How can a small helical protein grip a surface that mixes charged, polar and greasy side chains? The target, a DUF86 domain-containing protein from the Parcubacteria group, offers a largely helical site where acids and lysines lie among aromatic and aliphatic groups. A binder must cover the nonpolar parts while giving partners to the polar groups it shields from water.

Target sequence: MKQNLFMKDDRVYLEHILEAIEKIEKYIKHADDFEDFLKKDMVADAVIRELEIIGEASNNISKKFQDENPDIPWRQIIGIRNTLIHEYFGVNKNVVWETCQYDLKPLKKIVKSLLE

Starting design, a 94-residue minibinder: SLTEEELSRLQAKAQPIVRYISFLVKELEKIAEKGEKTEEDEEEIEELIEEIEEVIENLEEVAEKLGDGDEELREELERKLEEFEEAVEEVKAQ

In silico complex, binder last:
């Protein structure tokens, strides 16, 4: 009974991650390239918020679930928020853009596999 | 030579691209190691190789542009490129 509740909590966080990825995919289509992304504050802010949601949801996934799925790069996923933030300048938009270009598709595939 | 902004941009690209190529190579090796491959498997292998080679070109460009601006990172990327290229060639040799 308690074990099922913990499993349900982990699945909810995985669903939040998937939803956030899908929102980012929709938002990023409004920027043609990195230079355009830098100019479109609303798009950048929306993407950054969803990446923060991904980091926070990933951090809430139980240690047990992580240990049962060791092939997944949990440290990289959970740390996504930390890689975005520079201490005096806020969010590094270079890293945000590159994360969207290269990290989200593999993460989405991983999360979908875990939810199936 | 590289401005501070240009160097920061190149450094920001390096690890995401490496991770993506690593992901694609892992997917390629998984399919290539199957004992019996369908026509669909062979098509996916070709598509993965094309994507890997395209992204390898992006990483090569990053390494080239880094030049002397970050020699340690450039050398790391060159080692990774060699590893990725060997993995692709091994699959092509099958």
């Amino acid at each position: 009974m308690k074990q099922n509740l913990f499993m349900k909590d982990d699945r909810v966080y995985l669903e939040h991650i998937l939803e956030a990825i899908e929102k980012i995919e929709k938002y990023i289509k409004h920027a043609d390239d990195f230079e355009d992304f830098l100019k479109k504050d609303m798009v950048a802010d929306a993407v950054i918020r969803e990446l923060e949601i991904i980091g926070e949801a990933s951090n809430n996934i139980s240690k047990k679930f992580q240990d049962e799925n060791p092939d997944i790069p949990w440290r990289q996923i959970i740390g996504i928020r930390n890689t975005l933030i520079h201490e005096y300048f806020g969010v590094n938009k270079n890293v945000v853009w590159e994360t969207c270009q290269y990290d989200l598709k593999p993460l989405k595939k991983i999360v979908k596999s875990l939810l199936e | 030579s590289l401005t501070e902004e240009e160097l920061s941009r190149l450094q920001a690209k390096a690890q995401p691209i490496v991770r993506y190529i690593s992901f694609l190579v892992k997917e390629l090796e998984k399919i290539a190691e199957k004992g019996e491959k369908t026509e669909e498997d062979e098509e996916e292998i070709e598509e993965l190789i094309e994507e890997i080679e395209e992204v390898i070109e992006n990483l090569e460009e990053v390494a080239e542009k880094l030049g002397d601006g970050d020699e340690e990172l450039r050398e790391e990327l060159e080692r990774k490129l060699e590893e990725f290229e060997e993995a692709v060639e091994e699959v092509k040799a099958q």

All structures and binding effects described here are computed, not measured. The starting design lays its first helix across the site, from target Asn94 to Lys109. Every mutation is in the binder, and each variant is made from, and compared with, the best design so far.

## Position 13

Problem: Binder Lys13 lies against target Glu98. What follows from changing Lys13 to Asn?

Solution: Predicted affinity decreases sharply, and no reliable binding pose emerges. Short, neutral asparagine probably lacks the reach and charge that suit lysine to this acidic neighbor.

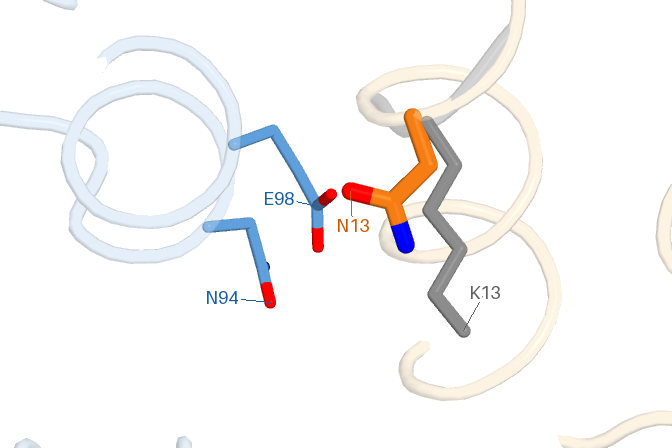
Lys13 to Asn, overlaid on the earlier pose near target Asn94 and Glu98, with the old side chain gray, the new one orange and target residues blue. Each close-up shows one of several predicted models, with close polar atoms joined by dashes; the description keeps to bonds found in a majority of the models.

## Position 19

Problem: Binder Arg19 forms a salt bridge with target Asp103. How does Arg19 to Leu fare?

Solution: It underperforms badly in silico and cannot be placed with confidence. Leucine cannot pair with a carboxylate, so it likely leaves Asp103 without a partner.

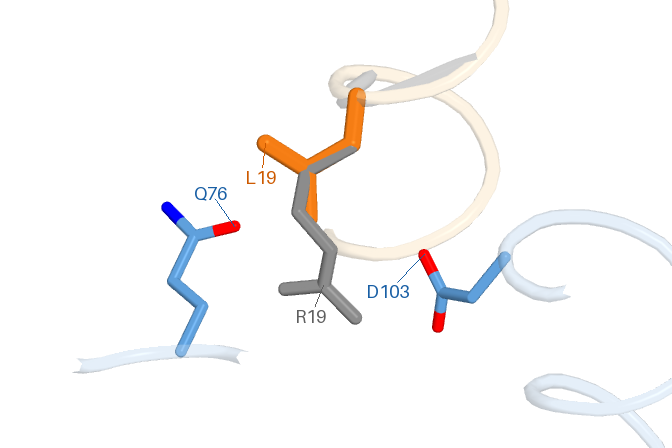
Arg19 to Leu, overlaid on the earlier pose near target Gln76 and Asp103.

## Positions 9, 17 and 20

Problem: Arg9 packs against target Phe34 and pairs with Glu98, Ile17 touches target Tyr102, and Tyr20 covers Tyr102 and Pro106. What do Arg9 to Leu, Ile17 to Leu and Tyr20 to Thr do together?

Solution: The result is a large predicted loss, with no dependable pose. A charge and an aromatic ring disappear at once, so the cause cannot be pinned on one mutation.

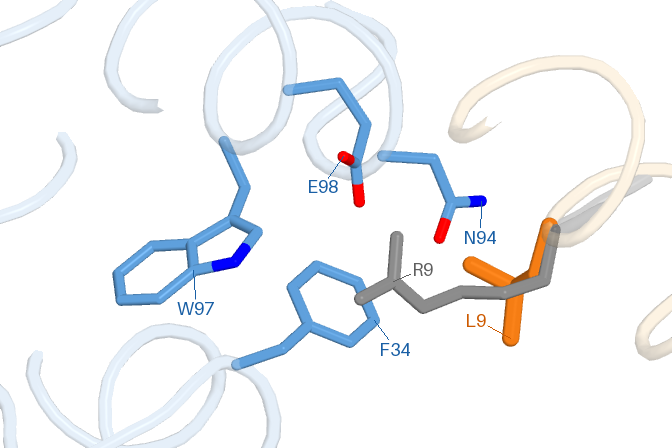
Arg9 to Leu, overlaid on the earlier pose near target Phe34, Asn94, Trp97 and Glu98.

## Position 55

Problem: Val55, in the binder's second helix, only grazes target Tyr102. What is the effect of Val55 to Lys?

Solution: Computed binding goes down steeply, and the pose becomes uncertain. So faint a contact hardly explains this, though a long, charged side chain might disturb packing between the binder's helices.

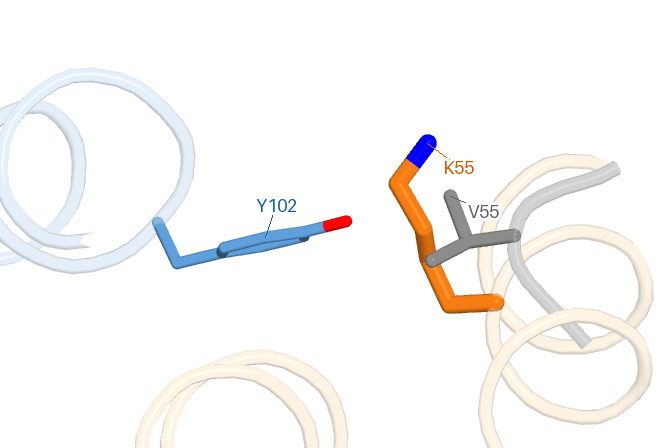
Val55 to Lys, shown with target Tyr102.

## Positions 13, 17 and 19

Problem: These binder residues meet target Glu98, Tyr102 and Asp103, respectively. What happens with Lys13 to Arg, Ile17 to Val and Arg19 to Pro?

Solution: Predicted affinity decreases greatly, leaving no trustworthy pose. Proline is a plausible culprit, since it removes the charge facing Asp103 and interrupts helical hydrogen bonding, but its effect is not isolated.

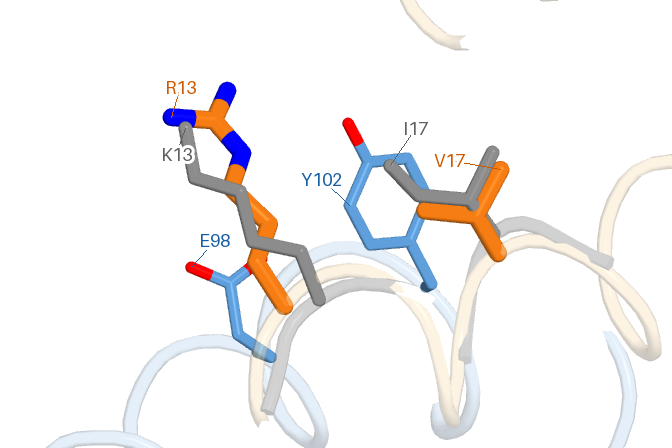
Lys13 to Arg and Ile17 to Val, overlaid on the earlier pose near target Glu98 and Tyr102.

## Positions 16, 20 and 55

Problem: Pro16 rests on target Glu98 and Tyr102, Tyr20 on Tyr102 and Pro106, and Val55 brushes Tyr102. How do Pro16 to Ile, Tyr20 to Met and Val55 to Ile fare?

Solution: The variant underperforms heavily in silico, with no convincing placement. All three replacements are hydrophobic, which suggests that shape matters around target Tyr102, beyond greasiness alone.

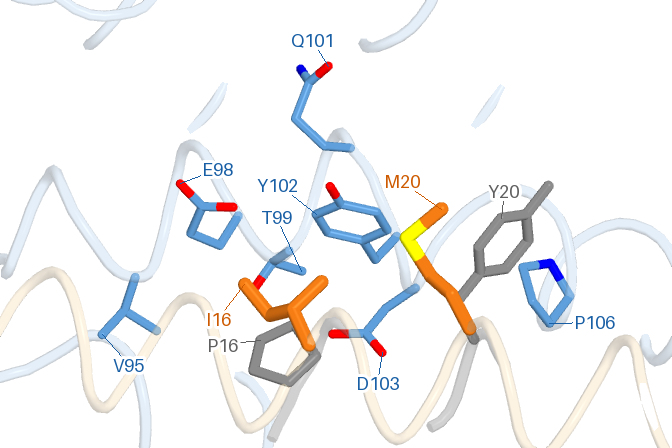
Tyr20 to Met and Pro16 to Ile, overlaid on the earlier pose near target Glu98, Tyr102 and Pro106.

## Position 26

Problem: Lys26, further along the binder's first helix, has no consistent target contact. What does Lys26 to Arg do?

Solution: It brings a predicted gain and becomes the best design so far. Arg26 hydrogen-bonds to the backbone of target Asp71 and packs against Pro73, while binder Lys13 gains a salt bridge with Glu98. Arginine's flat guanidinium group, rich in hydrogen-bond donors, probably engages this loop better than lysine's amine.

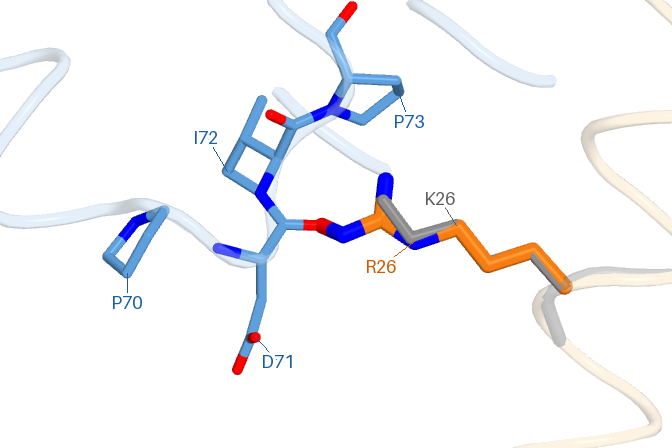
Lys26 to Arg near target Asp71 and Pro73, with the old binder overlaid on the new pose.

## Positions 5, 23 and 26

Problem: Glu5 makes no lasting target contact, Phe23 sits on target Pro106 and Ile110, and Arg26 holds Asp71 and Pro73. What comes of Glu5 to Gln, Phe23 to Trp and Arg26 to Lys?

Solution: Computed binding goes down markedly. Gln5 stays clear of the target, and Trp23 adds contact with Lys109. Lys26 only skims the loop, and the Lys13 salt bridge disappears. Undoing the previous gain likely contributes, though the other mutations may too.

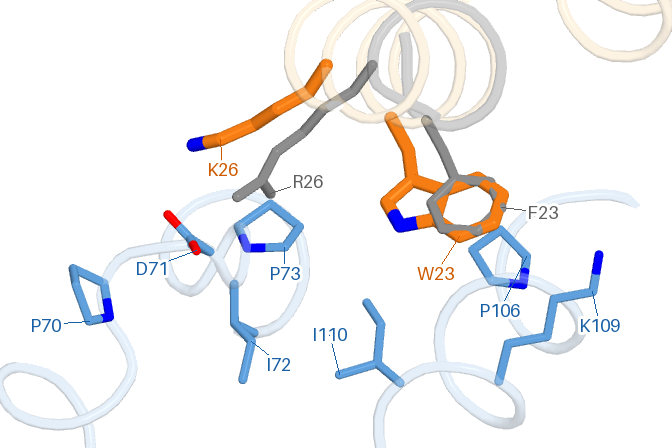
Phe23 to Trp and Arg26 to Lys, with target Asp71, Pro73, Pro106, Lys109 and Ile110.

## Positions 8, 16 and 23

Problem: Ser8 lightly touches target Asn92 and Asn94, Pro16 meets Glu98 and Tyr102, and Phe23 meets Pro106 and Ile110. What comes of Ser8 to Asp, Pro16 to Ala and Phe23 to Trp?

Solution: Predicted affinity increases, and all three mutations are carried forward. Asp8 hydrogen-bonds to both asparagines, whose amides suit its carboxylate. Ala16 keeps proline's contacts and may steady the helix. Trp23 lies on Pro106 and Lys109, giving up Ile110. Binder Glu44 gains a salt bridge with Lys109, while Lys13 loses its bridge. No mutation earns sole credit, but Trp23 evidently can belong to an improved design.

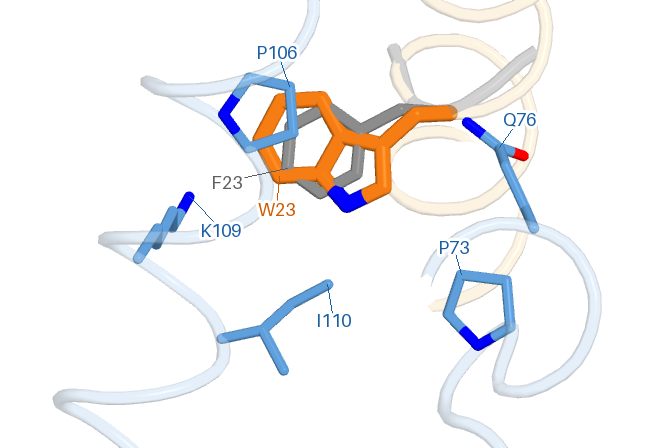
Phe23 to Trp, with target Pro106, Lys109 and Ile110.

## Position 85

Problem: Glu85, in the binder's third helix, has no regular contact with the target. What does Glu85 to Lys do?

Solution: Predicted affinity is essentially unchanged, and the mutation is not kept. The lysine also stays out of contact, which probably explains why reversing the charge matters little.

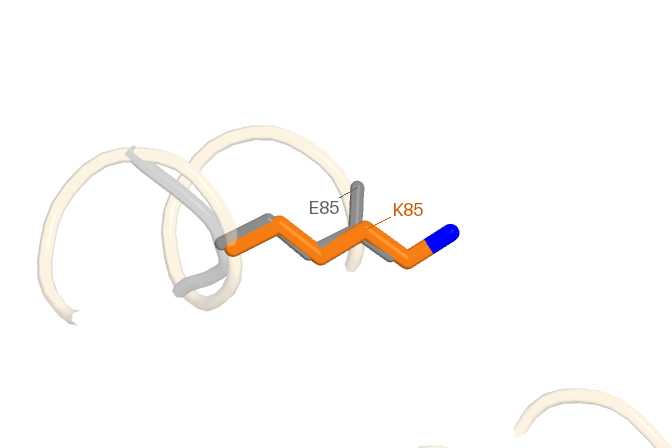
Glu85 to Lys, with no target residue near enough to draw.

## Position 82

Problem: Binder Glu82 also lies off the interface. What about Glu82 to Lys?

Solution: Computed binding holds level, so the best design so far stands. Lys82 finds no target partner, and its charge seems too remote to matter.

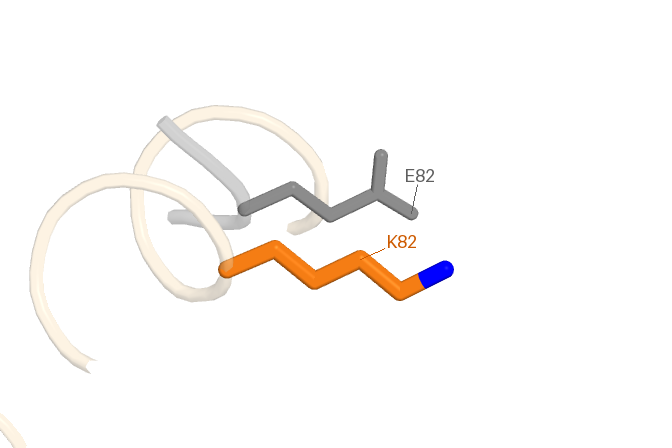
Glu82 to Lys, with no target residue within drawing range.

## Position 20

Problem: Binder Tyr20 packs against target Tyr102 and Pro106. How does Tyr20 to His fare?

Solution: A large predicted loss follows. His20 keeps both contacts and even hydrogen-bonds to the backbone of Tyr102, while binder Trp23 trades Lys109 for Pro73. The smaller, more polar ring may cover this nonpolar patch less well, at a cost the hydrogen bond does not repay.

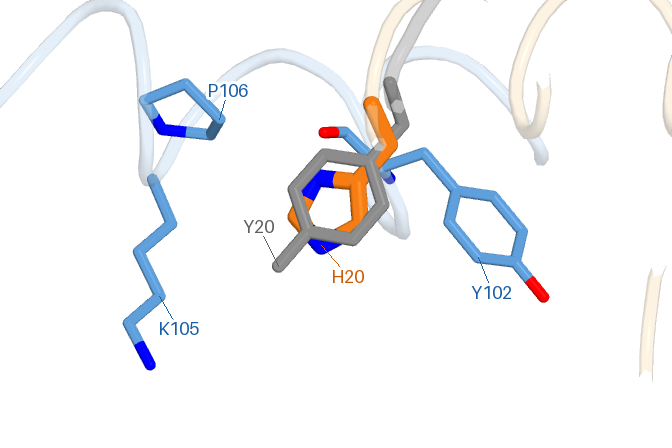
Tyr20 to His, with target Tyr102, Lys105 and Pro106.

## Positions 9, 58 and 84

Problem: Arg9 touches target Phe34 and Asn94 and pairs with Glu98, Asn58 grazes target Tyr102, and Phe84 has no stable target contact. What follows from Arg9 to Ala, Asn58 to Lys and Phe84 to Trp?

Solution: This variant outperforms the best design so far in silico and replaces it. Ala9 just brushes Asn94, Lys58 still grazes Tyr102, and Trp84 remains off the interface. Binder Lys13 regains its bridge with Glu98, while Arg26 leaves Pro73. Removing Arg9 may free Glu98 for Lys13, but the contacts do not settle which mutation helps.

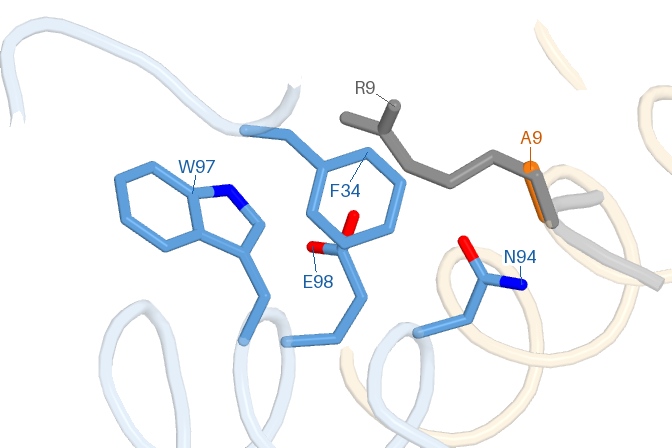
Arg9 to Ala, with target Phe34, Asn94, Trp97 and Glu98.

## Positions 12, 13 and 20

Problem: Ala12 nestles against target Asn94 and Val95, Lys13 pairs with Glu98, and Tyr20 covers Tyr102 and Pro106. What do Ala12 to Pro, Lys13 to Arg and Tyr20 to Leu do?

Solution: Computed binding goes far down, without a credible pose. Proline could distort the helix where it meets the target, and leucine lacks tyrosine's flat face, but their effects cannot be separated from the arginine's.

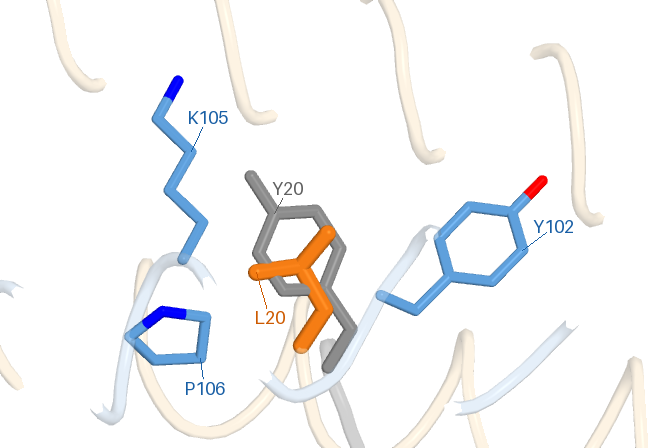
Tyr20 to Leu, with target Tyr102, Lys105 and Pro106.

## Positions 9, 17 and 19

Problem: Ala9 skims target Asn94, Ile17 touches Tyr102, and Arg19 now leans on Gln76 while pairing with Asp103. How do Ala9 to Pro, Ile17 to Leu and Arg19 to Ser fare?

Solution: The predicted loss is severe, and the binder's placement is unresolved. Losing the Asp103 salt bridge is a likely contributor, possibly compounded by proline in the helix.

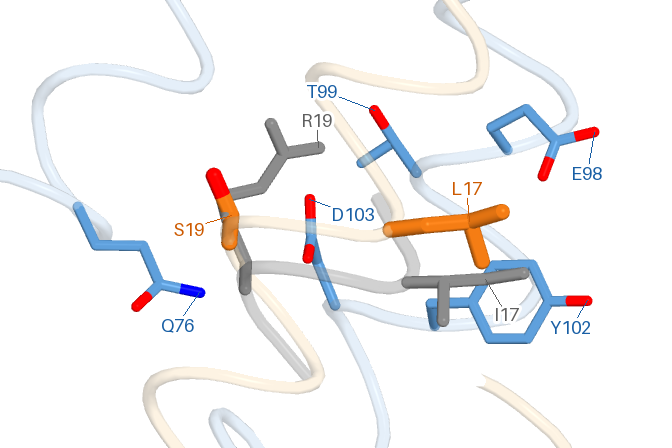
Arg19 to Ser and Ile17 to Leu, with target Gln76, Tyr102 and Asp103.

## Positions 8, 9 and 13

Problem: Asp8 hydrogen-bonds to target Asn92 and Asn94, Ala9 skims Asn94, and Lys13 pairs with Glu98. What happens with Asp8 to Leu, Ala9 to Leu and Lys13 to Arg?

Solution: Predicted affinity decreases steeply. The pose shifts: Leu8 loses contact, Leu9 presses on Asn94, and Arg13 keeps the salt bridge. Binder Ala12 leaves Asn94 and Val95, and Ala16 leaves Glu98. Lost hydrogen bonds and added bulk may together pry this stretch of helix away.

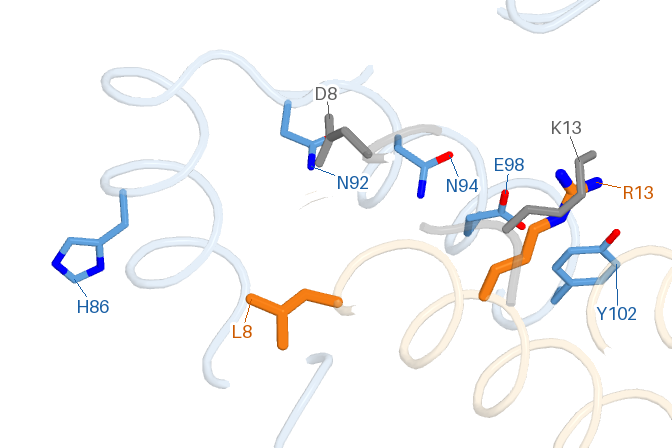
Lys13 to Arg and Asp8 to Leu, with target Asn92, Asn94 and Glu98.

## Positions 19, 23 and 26

Problem: Arg19 meets target Gln76 and Asp103, Trp23 covers Pro106 and Lys109, and Arg26 now only brushes Pro70 and Asp71. What follows from Arg19 to Gln, Trp23 to Met and Arg26 to Gly?

Solution: The variant underperforms by a wide margin in silico, and no firm pose is found. Glutamine lacks the charge, methionine lacks the ring, and glycine tends to loosen helices, so any of them could contribute.

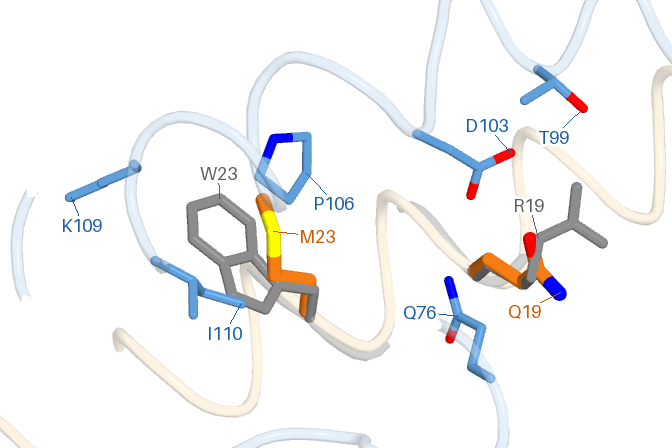
Arg19 to Gln and Trp23 to Met, overlaid on the earlier pose near target Gln76, Asp103, Pro106 and Lys109.

## Position 9

Problem: Binder Ala9 makes only slight contact with target Asn94. What is the effect of Ala9 to Tyr?

Solution: Computed binding goes down substantially. Tyr9 packs against target Phe34, Asn94 and Glu98 and hydrogen-bonds to Glu98. However, binder Asp8 loses its hydrogen bonds and Ala12 loses Asn94. The rigid ring seems to gain its contacts at its neighbors' expense.

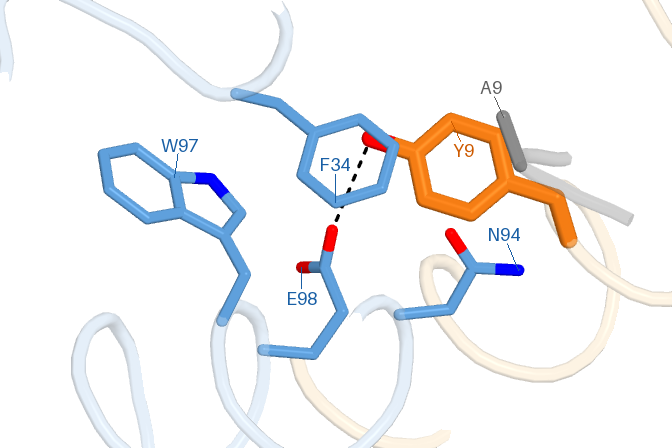
Ala9 to Tyr, with target Phe34, Asn94, Trp97 and Glu98.

## Position 19 again

Problem: Binder Arg19 lies along target Gln76 and pairs with Asp103. What does Arg19 to Phe do?

Solution: It gives a large predicted loss and no reliable pose. As with leucine, a nonpolar side chain apparently cannot replace the charge pair.

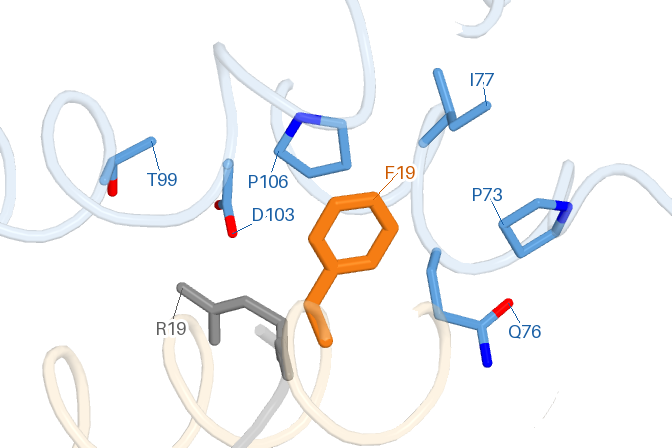
Arg19 to Phe, with target Pro73, Gln76 and Asp103.

## The overall best design

The best design carries Ser8 to Asp, Arg9 to Ala, Pro16 to Ala, Phe23 to Trp, Lys26 to Arg, Asn58 to Lys and Phe84 to Trp. It far outperforms the starting design in silico, and its interface is predicted with confidence.

Final design: SLTEEELDALQAKAQAIVRYISWLVRELEKIAEKGEKTEEDEEEIEELIEEIEEVIEKLEEVAEKLGDGDEELREELERKLEEWEEAVEEVKAQ

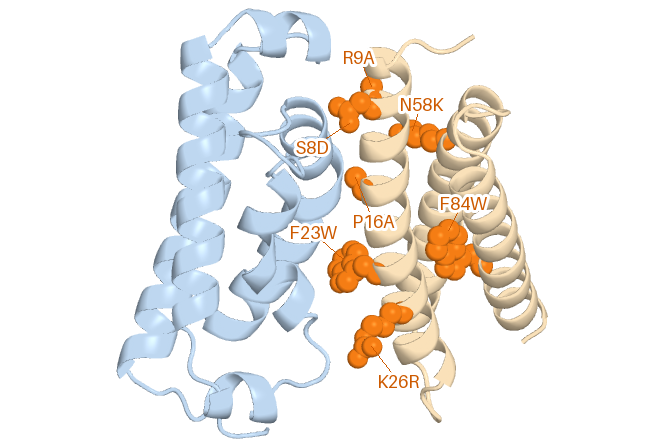
The final complex, with the target pale blue, the binder pale orange and side chains that differ from the start as orange spheres.

## What this target wants

The predictions favor a helix with long, positive side chains facing the target's acids: binder Lys13 at Glu98 and Arg19 at Asp103. Binder Tyr20 covers target Tyr102 and Pro106, flanked by Ile17 on Tyr102 and Trp23 on Pro106 and Lys109. Single mutations support the choices at positions 13, 19 and 20, whereas positions 17 and 23 change only in combinations.

At the edges, the favored design pairs binder Asp8 with target Asn92 and Asn94, and binder Glu44 with target Lys109. Arginine is predicted to beat lysine at position 26, although its loop contact later fades. Alanines at binder positions 9, 12 and 16 probably let the helix sit close.

The predictions disfavor uncharged residues at binder positions 13 and 19, tyrosine at 9, histidine at 20 and lysine at 55. Every variant that adds proline to the first helix also fares poorly, though always alongside other mutations. Charge reversals at positions 82 and 85 make little predicted difference. Above all, an added contact appears useful only when the surrounding interface keeps its fit.